Side-chain replacements in an antibody Fv against a Fusarium stress responsive A/B barrel domain

The site on this target, a stress responsive A/B barrel domain from Fusarium, posed a problem of mixed chemistry. Its largely helical surface placed acidic and basic side chains among nonpolar ones, so a binder had to cover the greasy patches without stranding charges away from water or a hydrogen-bonding partner. All structures and binding outcomes described here were computed, and none was measured.

Target sequence: MSQPIYRVTLFKIPREEDQQKVLDIYNSMPPRVLKGRRPYVRLVTVGKPKPDQRAQGFTVAAVSRFDTPDDMAFYDNECPCHAELKTFAKSVHEGMVMVYFDNELLSI

Starting Fv: VH: EVQLQQSGPELVKPGASVKISCKASGYIFTYYAMNWVKQSHGKNLEWIGLIIPYNDKIRYNQKFKGKATLTVDKSSRTAYMELLSLTSEDSAVYYCARSFLLLMLFNVWGAGTTVTVSS VL: DIQMTQTTSSLSASLGDRVTISCRASQDIRNRLHWYQQKPDGTVNLLIFYAKNLQSGVPSRFSGSGSGTDYSLTISNLEQEDIATYFCQQGLIEPVTFGGGTKLEIK

The two are predicted to dock like this:
């Protein structure tokens, strides 16, 4: 079985109402991001980073999980919910970071 | 290719009703909202309202409440608008237009349906 | 309701010209401003979304600018196919509203 992929997305969005709009778009996803009855993306969490100088100006954070690389590709290339997010975020962010990775945390 | 195919022109008498259609293809019908826009005299565009096929939720421009009724048939991927109690003021071209659920921008338009109200 | 004003209803220009079409909102719309092209046959296409973002497939000679209440669409190197009416639309507050349109003709 393939390992799930974890993905962290951070945005620098200056206006608080725009930050909230991005959160609203993310919160609209869970009932809609399905292939049949199976979700192709799981939103682990979304939120606004707390004030901290190490936050480097990022104001929205999302953590998502994909069961397979094909599910992440579908989210990136074919998902209408993600297309909506990208359309809005492109208009309001001043920077973004996205990383994705396998979970390397050992169960002991 | 995303397409919205609208029904043909309508010639109707004052006081009658008309129902026009907009058939969607090339995208997942339930993931977007369907909007209707009126264009009077080839110039003025007015948003009539939208319907969300996923849950049948409808939002109207207050000006068109009581004039327009929006419905969908998910199995045929078709949106409908019924115009009631027609007057000459209702003579226009009516467009269907697709938007995202939370963003009010119209990224795909139908070709328009001309409605002519004459005695 | 937010009023959208395009003061120039008709505009005539030559091939190769640079033209600018203005749109003003009655209040700050925070870049929720979209531009549409309506061809003479009635076909409507989205050109620009959120003031300055070019829709996929739209030629790079189209650009958008502005903020707050004042927005512009610029067409550089005008071509015959650009004969159309151009509409702005605000997407901040329902009912969404359109400008009155600017008809562009090639002289």
């Amino acid at each position: 079985m393939s390992q799930p992929i974890y993905r962290v997305t951070l945005f620098k969005i200056p206006r608080e109402e725009d930050q909230q709009k991005v959160l609203d778009i993310y919160n609209s996803m869970p009932p809609r991001v399905l292939k049949g009855r199976r979700p192709y993306v799981r939103l682990v969490t979304v939120g606004k980073p707390k004030p901290d100088q190490r936050a480097q100006g990022f104001t929205v954070a999302a953590v998502s999980r994909f069961d397979t690389p094909d599910d992440m590709a579908f989210y990136d290339n074919e998902c209408p919910c993600h297309a909506e997010l990208k359309t809005f975020a492109k208009s309001v962010h001043e920077g973004m970071v996205m990383v994705y990775f396998d979970n390397e945390l050992l169960s002991i | 290719e995303v397409q919205l195919q609208q029904s043909g022109p309508e010639l109707v008498k004052p006081g009658a009703s008309v129902k026009i259609s907009c058939k969607a293809s090339g995208y997942i019908f339930t993931y977007y909202a369907m909007n209707w826009v009126k264009q009077s005299h080839g110039k003025n565009l007015e948003w009539i309202g939208l319907i969300i096929p996923y849950n049948d939720k409808i939002r109207y421009n207050q000006k068109f409440k009581g004039k327009a009724t929006l419905t969908v048939d998910k199995s045929s991927r078709t949106a409908y608008m019924e115009l009631l109690s027609l007057t000459s003021e209702d003579s226009a071209v009516y467009y269907c237009a697709r938007s995202f659920l939370l963003l009010m921008l119209f990224n795909v338009w139908g070709a328009g349906t001309t409605v002519t109200v004459s005695s | 309701d937010i009023q959208m004003t395009q003061t120039t209803s008709s505009l005539s220009a030559s091939l190769g010209d640079r033209v600018t079409i203005s749109c003003r909102a009655s209040q700050d719309i925070r870049n929720r401003l979209h531009w549409y092209q309506q061809k003479p046959d009635g076909t409507v296409n989205l050109l620009i979304f959120y003031a300055k973002n070019l829709q996929s497939g739209v030629p790079s000679r189209f650009s958008g600018s502005g903020s707050g209440t004042d927005y512009s669409l610029t067409i550089s190197n005008l071509e015959q196919e650009d004969i159309a009416t151009y509409f702005c639309q605000q997407g901040l507050i329902e009912p969404v509203t359109f400008g009155g349109g600017t008809k562009l003709e090639i002289k």

HC and LC denote the binder's heavy and light chains, each numbered sequentially rather than by an antibody scheme. Every mutant was built from and compared with the reference, meaning the best design up to that point, initially the starting Fv.

1. HC Tyr54Lys was combined with HC Leu102Tyr. Tyr54, in CDR-H2, had only grazed target Pro31, while Leu102, in CDR-H3, had rested against target Glu84 and made backbone hydrogen bonds to Lys21 and Glu84. With these replacements, the binder was expected to bind far less tightly, and neither was kept. No reliable bound structure emerged, so the loss could not be assigned to either the new charge or the bulkier ring.

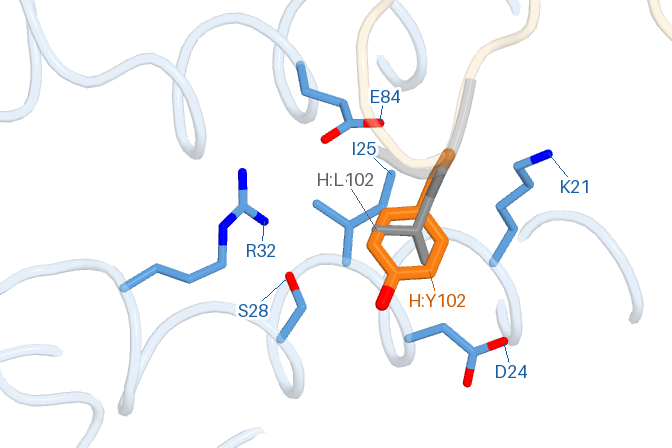
HC Leu102Tyr near target Lys21, Ile25 and Glu84, with the old side chain in gray, the new one in orange and target residues in blue. Here and below, any dashes link polar atoms that lie close in one sampled model; the description keeps to bonds found in a majority of the models.

2. HC Leu103Tyr changed a CDR-H3 leucine that lay against target Glu84, Thr87 and Phe88, its backbone hydrogen-bonded to Glu84. Against the reference, the mutant's predicted binding was judged far worse, and leucine stayed. The Fv could not be placed on the target with confidence. A plausible reading was that this snug position had no room for a long, rigid phenol.

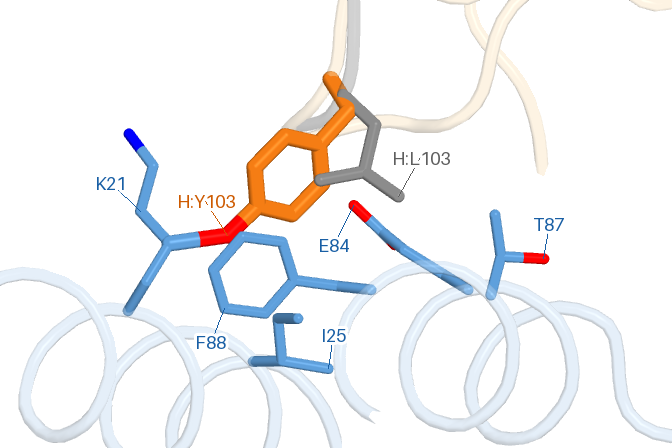
HC Leu103Tyr with target Glu84, Thr87 and Phe88.

3. HC Leu101Tyr was paired with LC Tyr50Ala. Leu101, in CDR-H3, had leaned on target Arg32 and made a backbone hydrogen bond to Glu84; Tyr50, in CDR-L2, had covered target Phe88 and Ser91. Predicted affinity fell steeply, and the pair was dropped. The complex was too uncertain to read contacts from. Crowding at HC 101, lost aromatic packing at LC 50, or both could have been responsible.

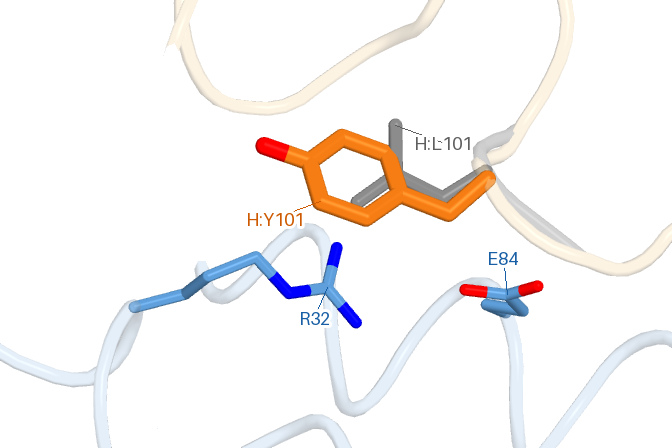
HC Leu101Tyr beside target Arg32 and Glu84.

4. HC Phe100Ser and LC Tyr50His altered the CDR-H3 ring lying across target Ala83, Glu84 and Thr87 and the CDR-L2 ring on target Phe88 and Ser91. So edited, the binder was predicted to bind much less strongly, and the reference stood. No dependable binding geometry was found. Both new residues were smaller and more polar, which suggested lost nonpolar coverage, although their effects could not be separated.

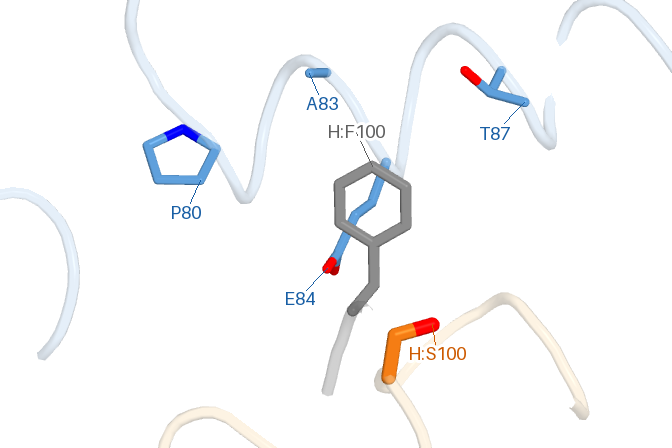
HC Phe100Ser with target Pro80, Ala83, Glu84 and Thr87.

5. HC Leu103His put an imidazole in place of the leucine nestled against target Glu84, Thr87 and Phe88. All told, the mutant was modelled as binding far more weakly, and it was discarded. Its placement on the target was unresolved. Since histidine fared as poorly as the larger tyrosine, the position probably needed leucine's aliphatic shape or nonpolar character as well as modest size.

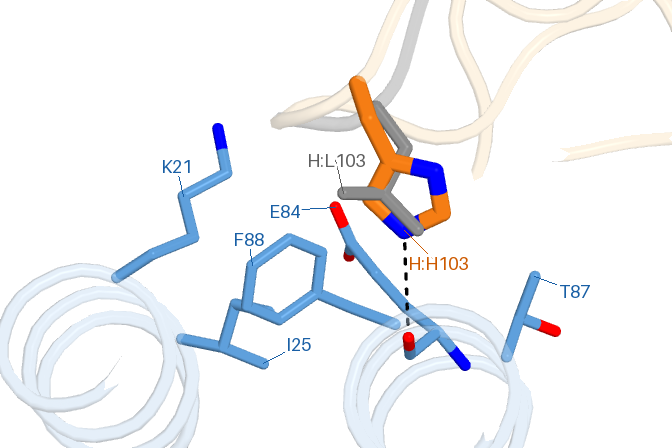
HC Leu103His among target Ile25, Glu84, Thr87 and Phe88.

6. HC Leu102Phe enlarged the residue that touched target Glu84 and made backbone hydrogen bonds to Lys21 and Glu84. The main finding was that it left the predicted interaction about as strong, so it was not adopted. Phenylalanine preserved those contacts and also reached target Asp24, Ile25 and Ser28. There appeared to be room for a ring, but the wider contact brought no clear benefit.

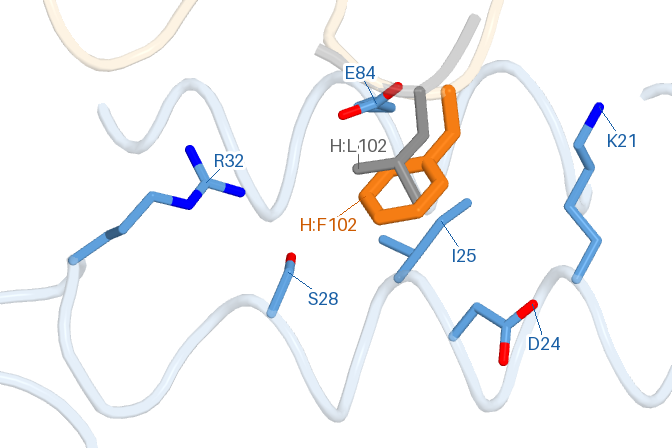
HC Leu102Phe with target Lys21, Asp24, Ile25, Ser28 and Glu84.

7. LC Arg30Asp reversed the charge of a CDR-L1 residue that had lain against target Glu17 and formed a salt bridge with it. With aspartate, the binder was expected to bind less tightly, and arginine was retained. The new carboxylate paired with target Arg15 but sat close to Glu17 and Asp18. Repulsion from those acids, together with the lost arginine contact, probably outweighed the new pairing.

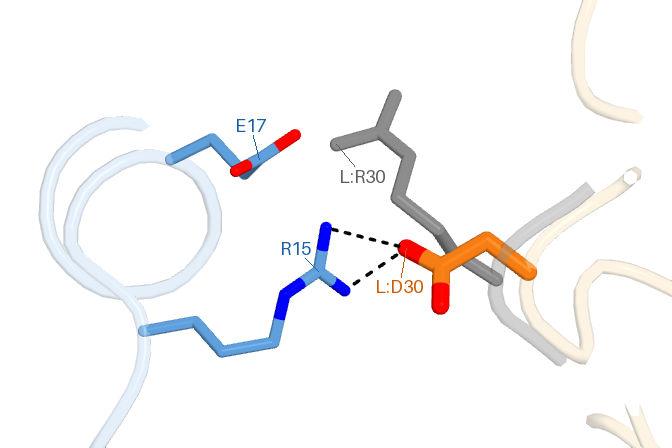
LC Arg30Asp near target Arg15 and Glu17.

8. LC Asp28Leu came with LC Phe49Tyr. Asp28, in CDR-L1, had no persistent contact with the target, and the framework residue Phe49 had rested on target Thr87. Compared with the reference, computed binding was judged roughly equivalent, and neither replacement was carried forward. Leu28 likewise found no steady partner and Tyr49 still met Thr87, consistent with an interface that had hardly changed.

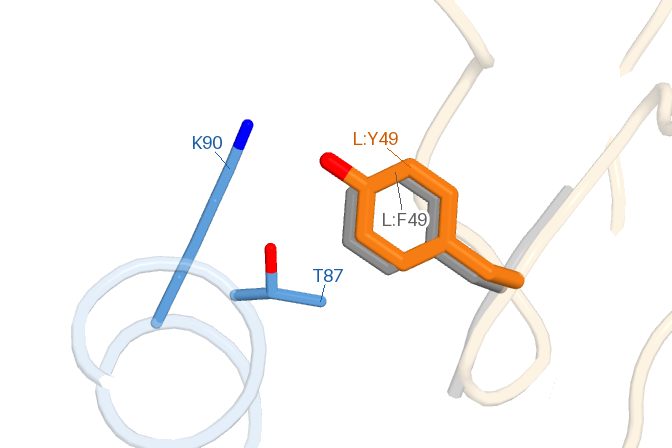
LC Phe49Tyr beside target Thr87 and Lys90.

9. HC Leu101Asp introduced an acid where leucine had lain against target Arg32 and made a backbone hydrogen bond to Glu84. Predicted affinity went down, and the reference was unchanged. Aspartate kept the backbone bond and formed a salt bridge with target Arg32, to which HC Tyr31 also gained a backbone hydrogen bond. These gains may not have repaid the lost packing and the cost of stripping water from a carboxylate near Glu84.

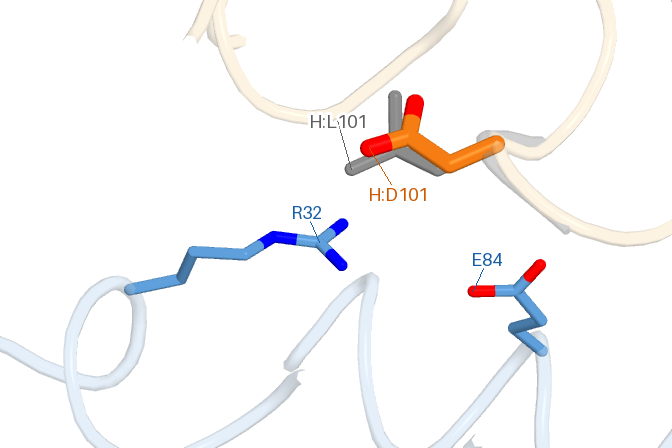
HC Leu101Asp with target Arg32 and Glu84.

10. HC Leu102Ile moved the side-chain branch of the residue whose backbone bonded to target Lys21 and Glu84. Edited this way, the binder was predicted to bind less strongly, so leucine remained. Isoleucine touched target Lys21 and Ile25 and kept the bond to Glu84, but lost the Lys21 bond and the packing against Glu84. Elsewhere, LC Arg30 gained contact with target Arg15. Branching next to the backbone may have disturbed a loop geometry that leucine and phenylalanine both allowed.

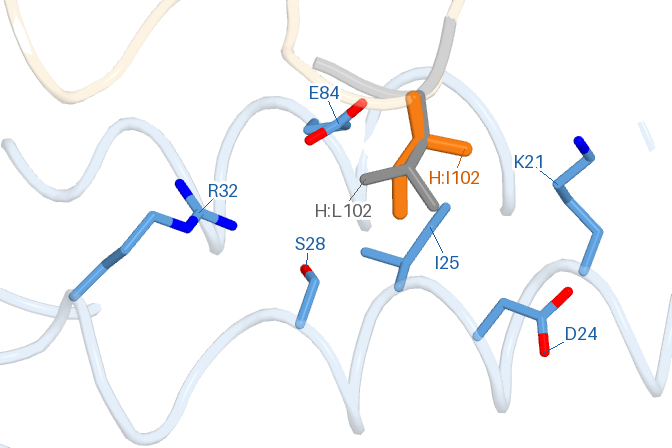
HC Leu102Ile among target Lys21, Ile25 and Glu84.

11. HC Tyr31Gly removed a CDR-H1 side chain that had hydrogen-bonded to the backbone of target Arg32 and Leu34 and pressed against Pro80. Overall, the mutant was modelled as binding more strongly, and it became the reference. Glycine made only a backbone hydrogen bond to target Arg32. The contacts did not explain the gain, though relief of crowding or greater backbone freedom might have let the loop settle better.

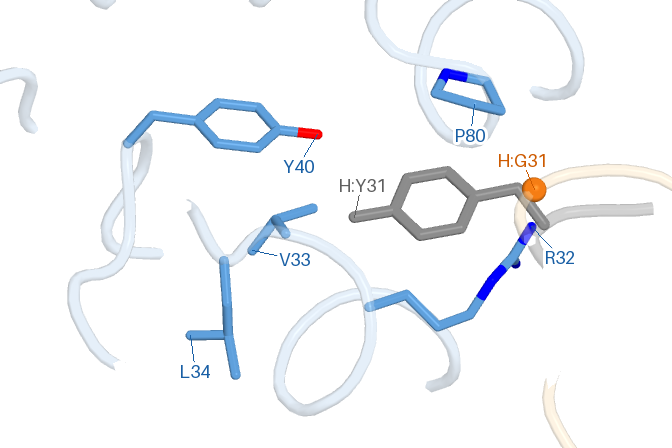
HC Tyr31Gly with target Arg32, Leu34 and Pro80.

12. HC Ile28Trp placed a large indole at a CDR-H1 position that had touched target Pro80. The point to note was that predicted binding stayed much the same, and isoleucine was kept. Tryptophan maintained the Pro80 contact and extended to target Phe74. As with phenylalanine at HC 102, reaching more of the target did not in itself improve the prediction.

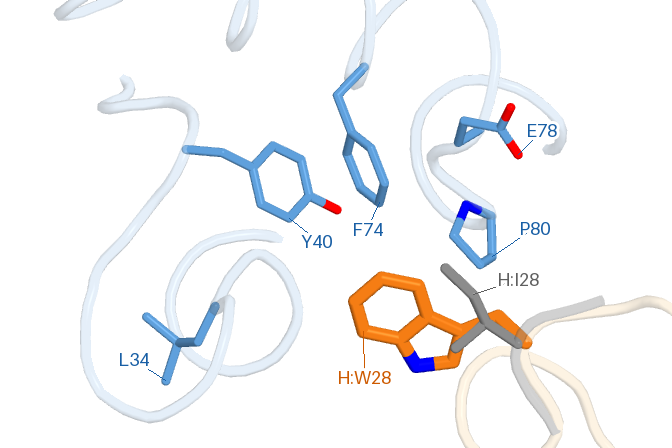
HC Ile28Trp near target Phe74, Glu78 and Pro80.

13. LC Arg32His replaced a CDR-L1 arginine that had formed a salt bridge with target Asp18. With histidine, the binder was expected to bind more tightly, and the replacement joined HC Gly31 in the reference. The salt bridge was gone, histidine only brushed target Phe88, and HC Leu102 lost a contact with target Ile25. These changes offered no direct explanation; possibly, confining and desolvating the arginine had cost more than its ion pair returned.

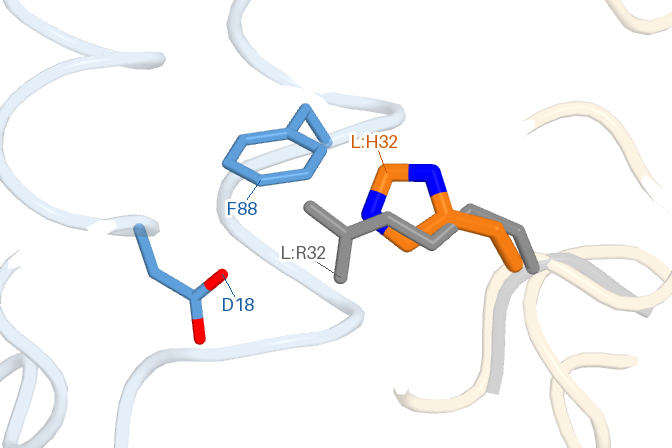
LC Arg32His with target Asp18 and Phe88.

14. HC Tyr54Leu and LC Phe49Ile exchanged aromatic residues for aliphatic ones. In the reference, Tyr54 had lain against target Arg32 and Phe49 against target Thr87. The mutant's computed binding was judged better, and both replacements entered the reference. Leu54 still met Arg32, Ile49 made only glancing contact with Thr87, and HC Gly31 lost its backbone bond to target Arg32. Less bulk around the central loop may have eased the fit, but neither replacement could be credited alone.

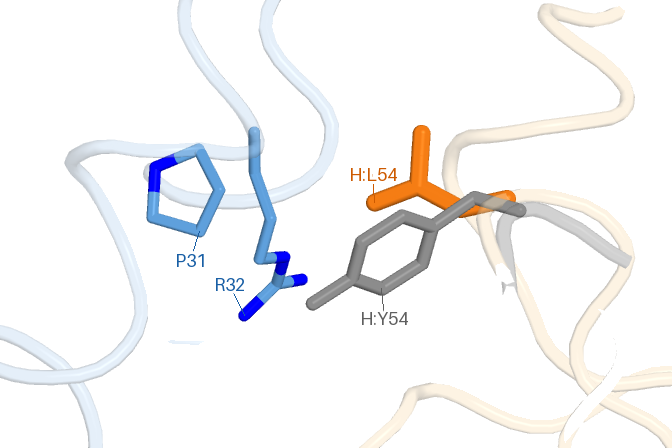
HC Tyr54Leu beside target Pro31 and Arg32.

15. LC Arg30Glu reversed the charge of an arginine that by then rested against target Arg15 and Glu17 without a salt bridge. Predicted affinity stayed about level, and arginine remained. Glutamate packed and paired with Arg15 while lying near the like charge of Glu17, so attraction and repulsion may have balanced. Its longer reach might have spared it aspartate's closeness to target Asp18, although the two acids were tried in different references.

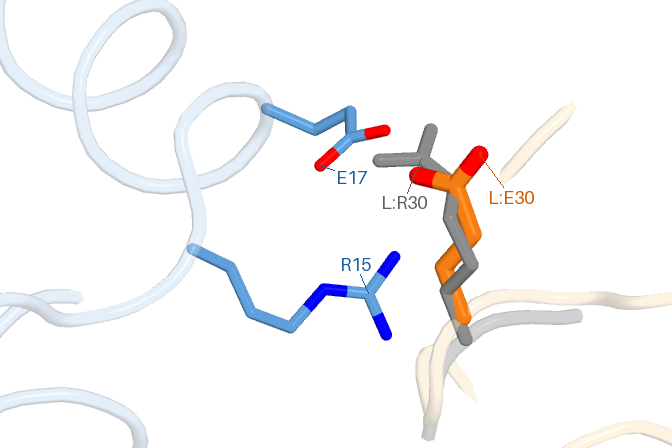
LC Arg30Glu with target Arg15 and Glu17.

16. HC Gly31Thr added a small, branched side chain where glycine had scarcely met target Arg32 and Pro80. With this change the binder was predicted to bind less strongly, and glycine stayed. Threonine restored the backbone hydrogen bond to Arg32 and packed against Pro80. That these contacts did not help supported the inference that the position benefited from glycine's small size or flexibility.

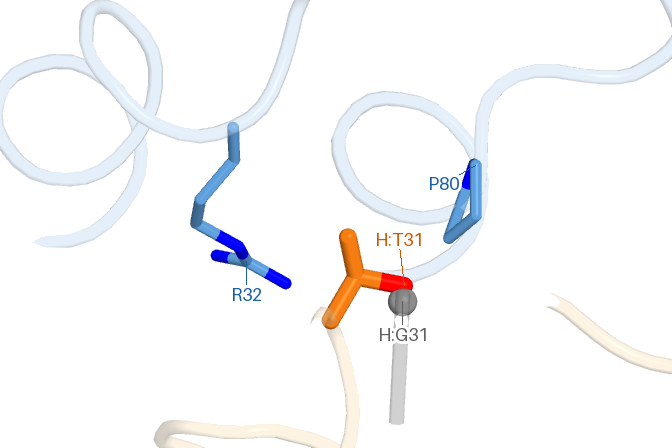
HC Gly31Thr near target Arg32 and Pro80.

17. HC Gly31Phe put an aromatic ring on the same glycine, which had only skimmed target Arg32 and Pro80. All told, the mutant was modelled as binding far more weakly and was set aside. Phenylalanine made a backbone bond to target Arg32 and lay against Arg32, Pro80 and Cys81, while HC Ile28 lost its hold on Pro80. The ring probably displaced the loop, in keeping with glycine also outperforming tyrosine and threonine.

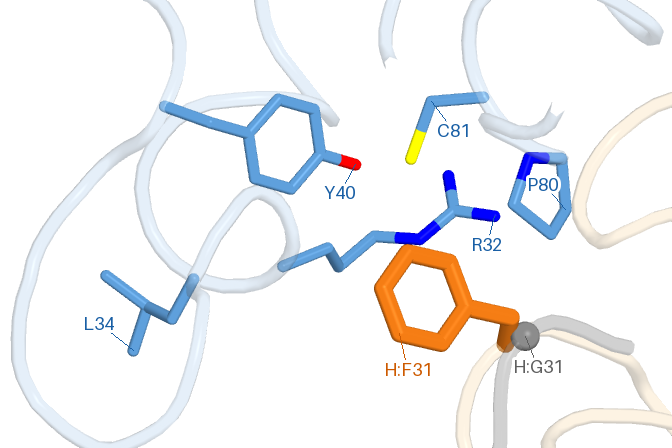
HC Gly31Phe among target Arg32, Pro80 and Cys81.

18. HC Tyr32Arg substituted a flexible cation for a CDR-H1 ring that had sat against target Pro80. The key result was a weaker predicted interaction, and tyrosine was retained. Arginine made only marginal contact with target Pro80 and Ala83. An aromatic face generally suits a proline ring, and arginine apparently gave up that packing without finding a charged partner.

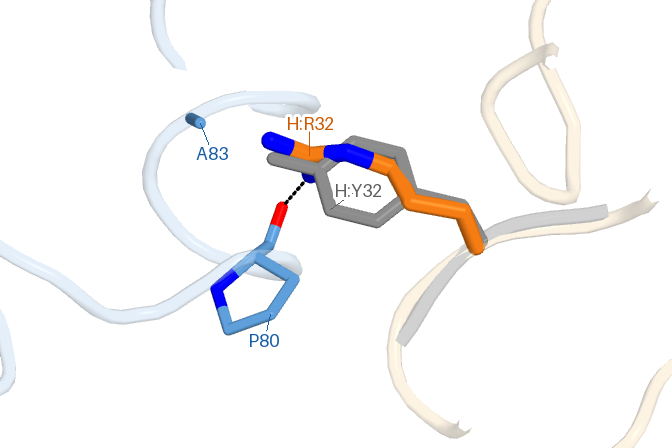
HC Tyr32Arg with target Pro80 and Ala83.

The best design overall was mutant 14, carrying HC Tyr31Gly, HC Tyr54Leu, LC Arg32His and LC Phe49Ile. It was predicted to bind far better than the starting Fv, and its interface was modelled with confidence.

Final Fv: VH: EVQLQQSGPELVKPGASVKISCKASGYIFTGYAMNWVKQSHGKNLEWIGLIIPLNDKIRYNQKFKGKATLTVDKSSRTAYMELLSLTSEDSAVYYCARSFLLLMLFNVWGAGTTVTVSS VL: DIQMTQTTSSLSASLGDRVTISCRASQDIRNHLHWYQQKPDGTVNLLIIYAKNLQSGVPSRFSGSGSGTDYSLTISNLEQEDIATYFCQQGLIEPVTFGGGTKLEIK

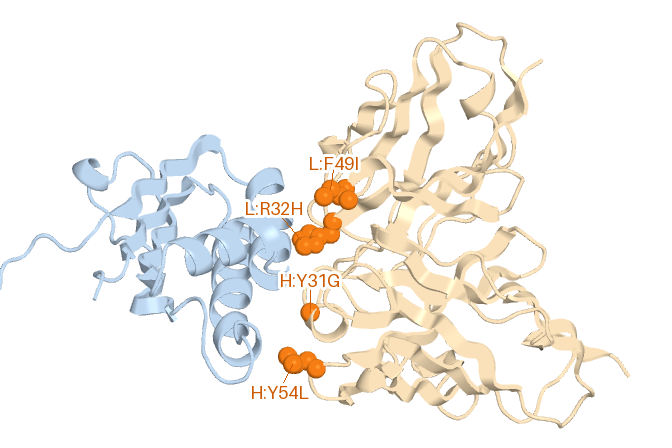
The whole final complex, with the target in pale blue, the binder in pale orange and side chains that differ from the start as orange spheres.

The predictions favored a nonpolar CDR-H3 that met the target's charges through its backbone. HC Leu101, Leu102 and Leu103 hydrogen-bonded in this way to target Glu84, and Leu102 also to Lys21. Leucine was preferred to aspartate at HC 101 and strongly preferred to polar rings at HC 103, while HC 102 accepted leucine or phenylalanine better than isoleucine. Aromatic residues flanked this core: HC Tyr32 on target Pro80, HC Phe100 on target Ala83, Glu84 and Thr87, and LC Tyr50 on target Phe88 and Ser91. The case for keeping the latter two rested on paired replacements only.

Around that core, the predictions favored smaller residues: glycine at HC 31, histidine at LC 32, and leucine at HC 54 together with isoleucine at LC 49. HC 28 tolerated isoleucine or tryptophan, and LC 30 arginine or glutamate. The changes to avoid were a side chain at HC 31, especially a bulky one, aspartate at LC 30, and charged residues in place of the packing at HC 32 or HC 101. An added contact or salt bridge was, by itself, a poor guide to better predicted binding.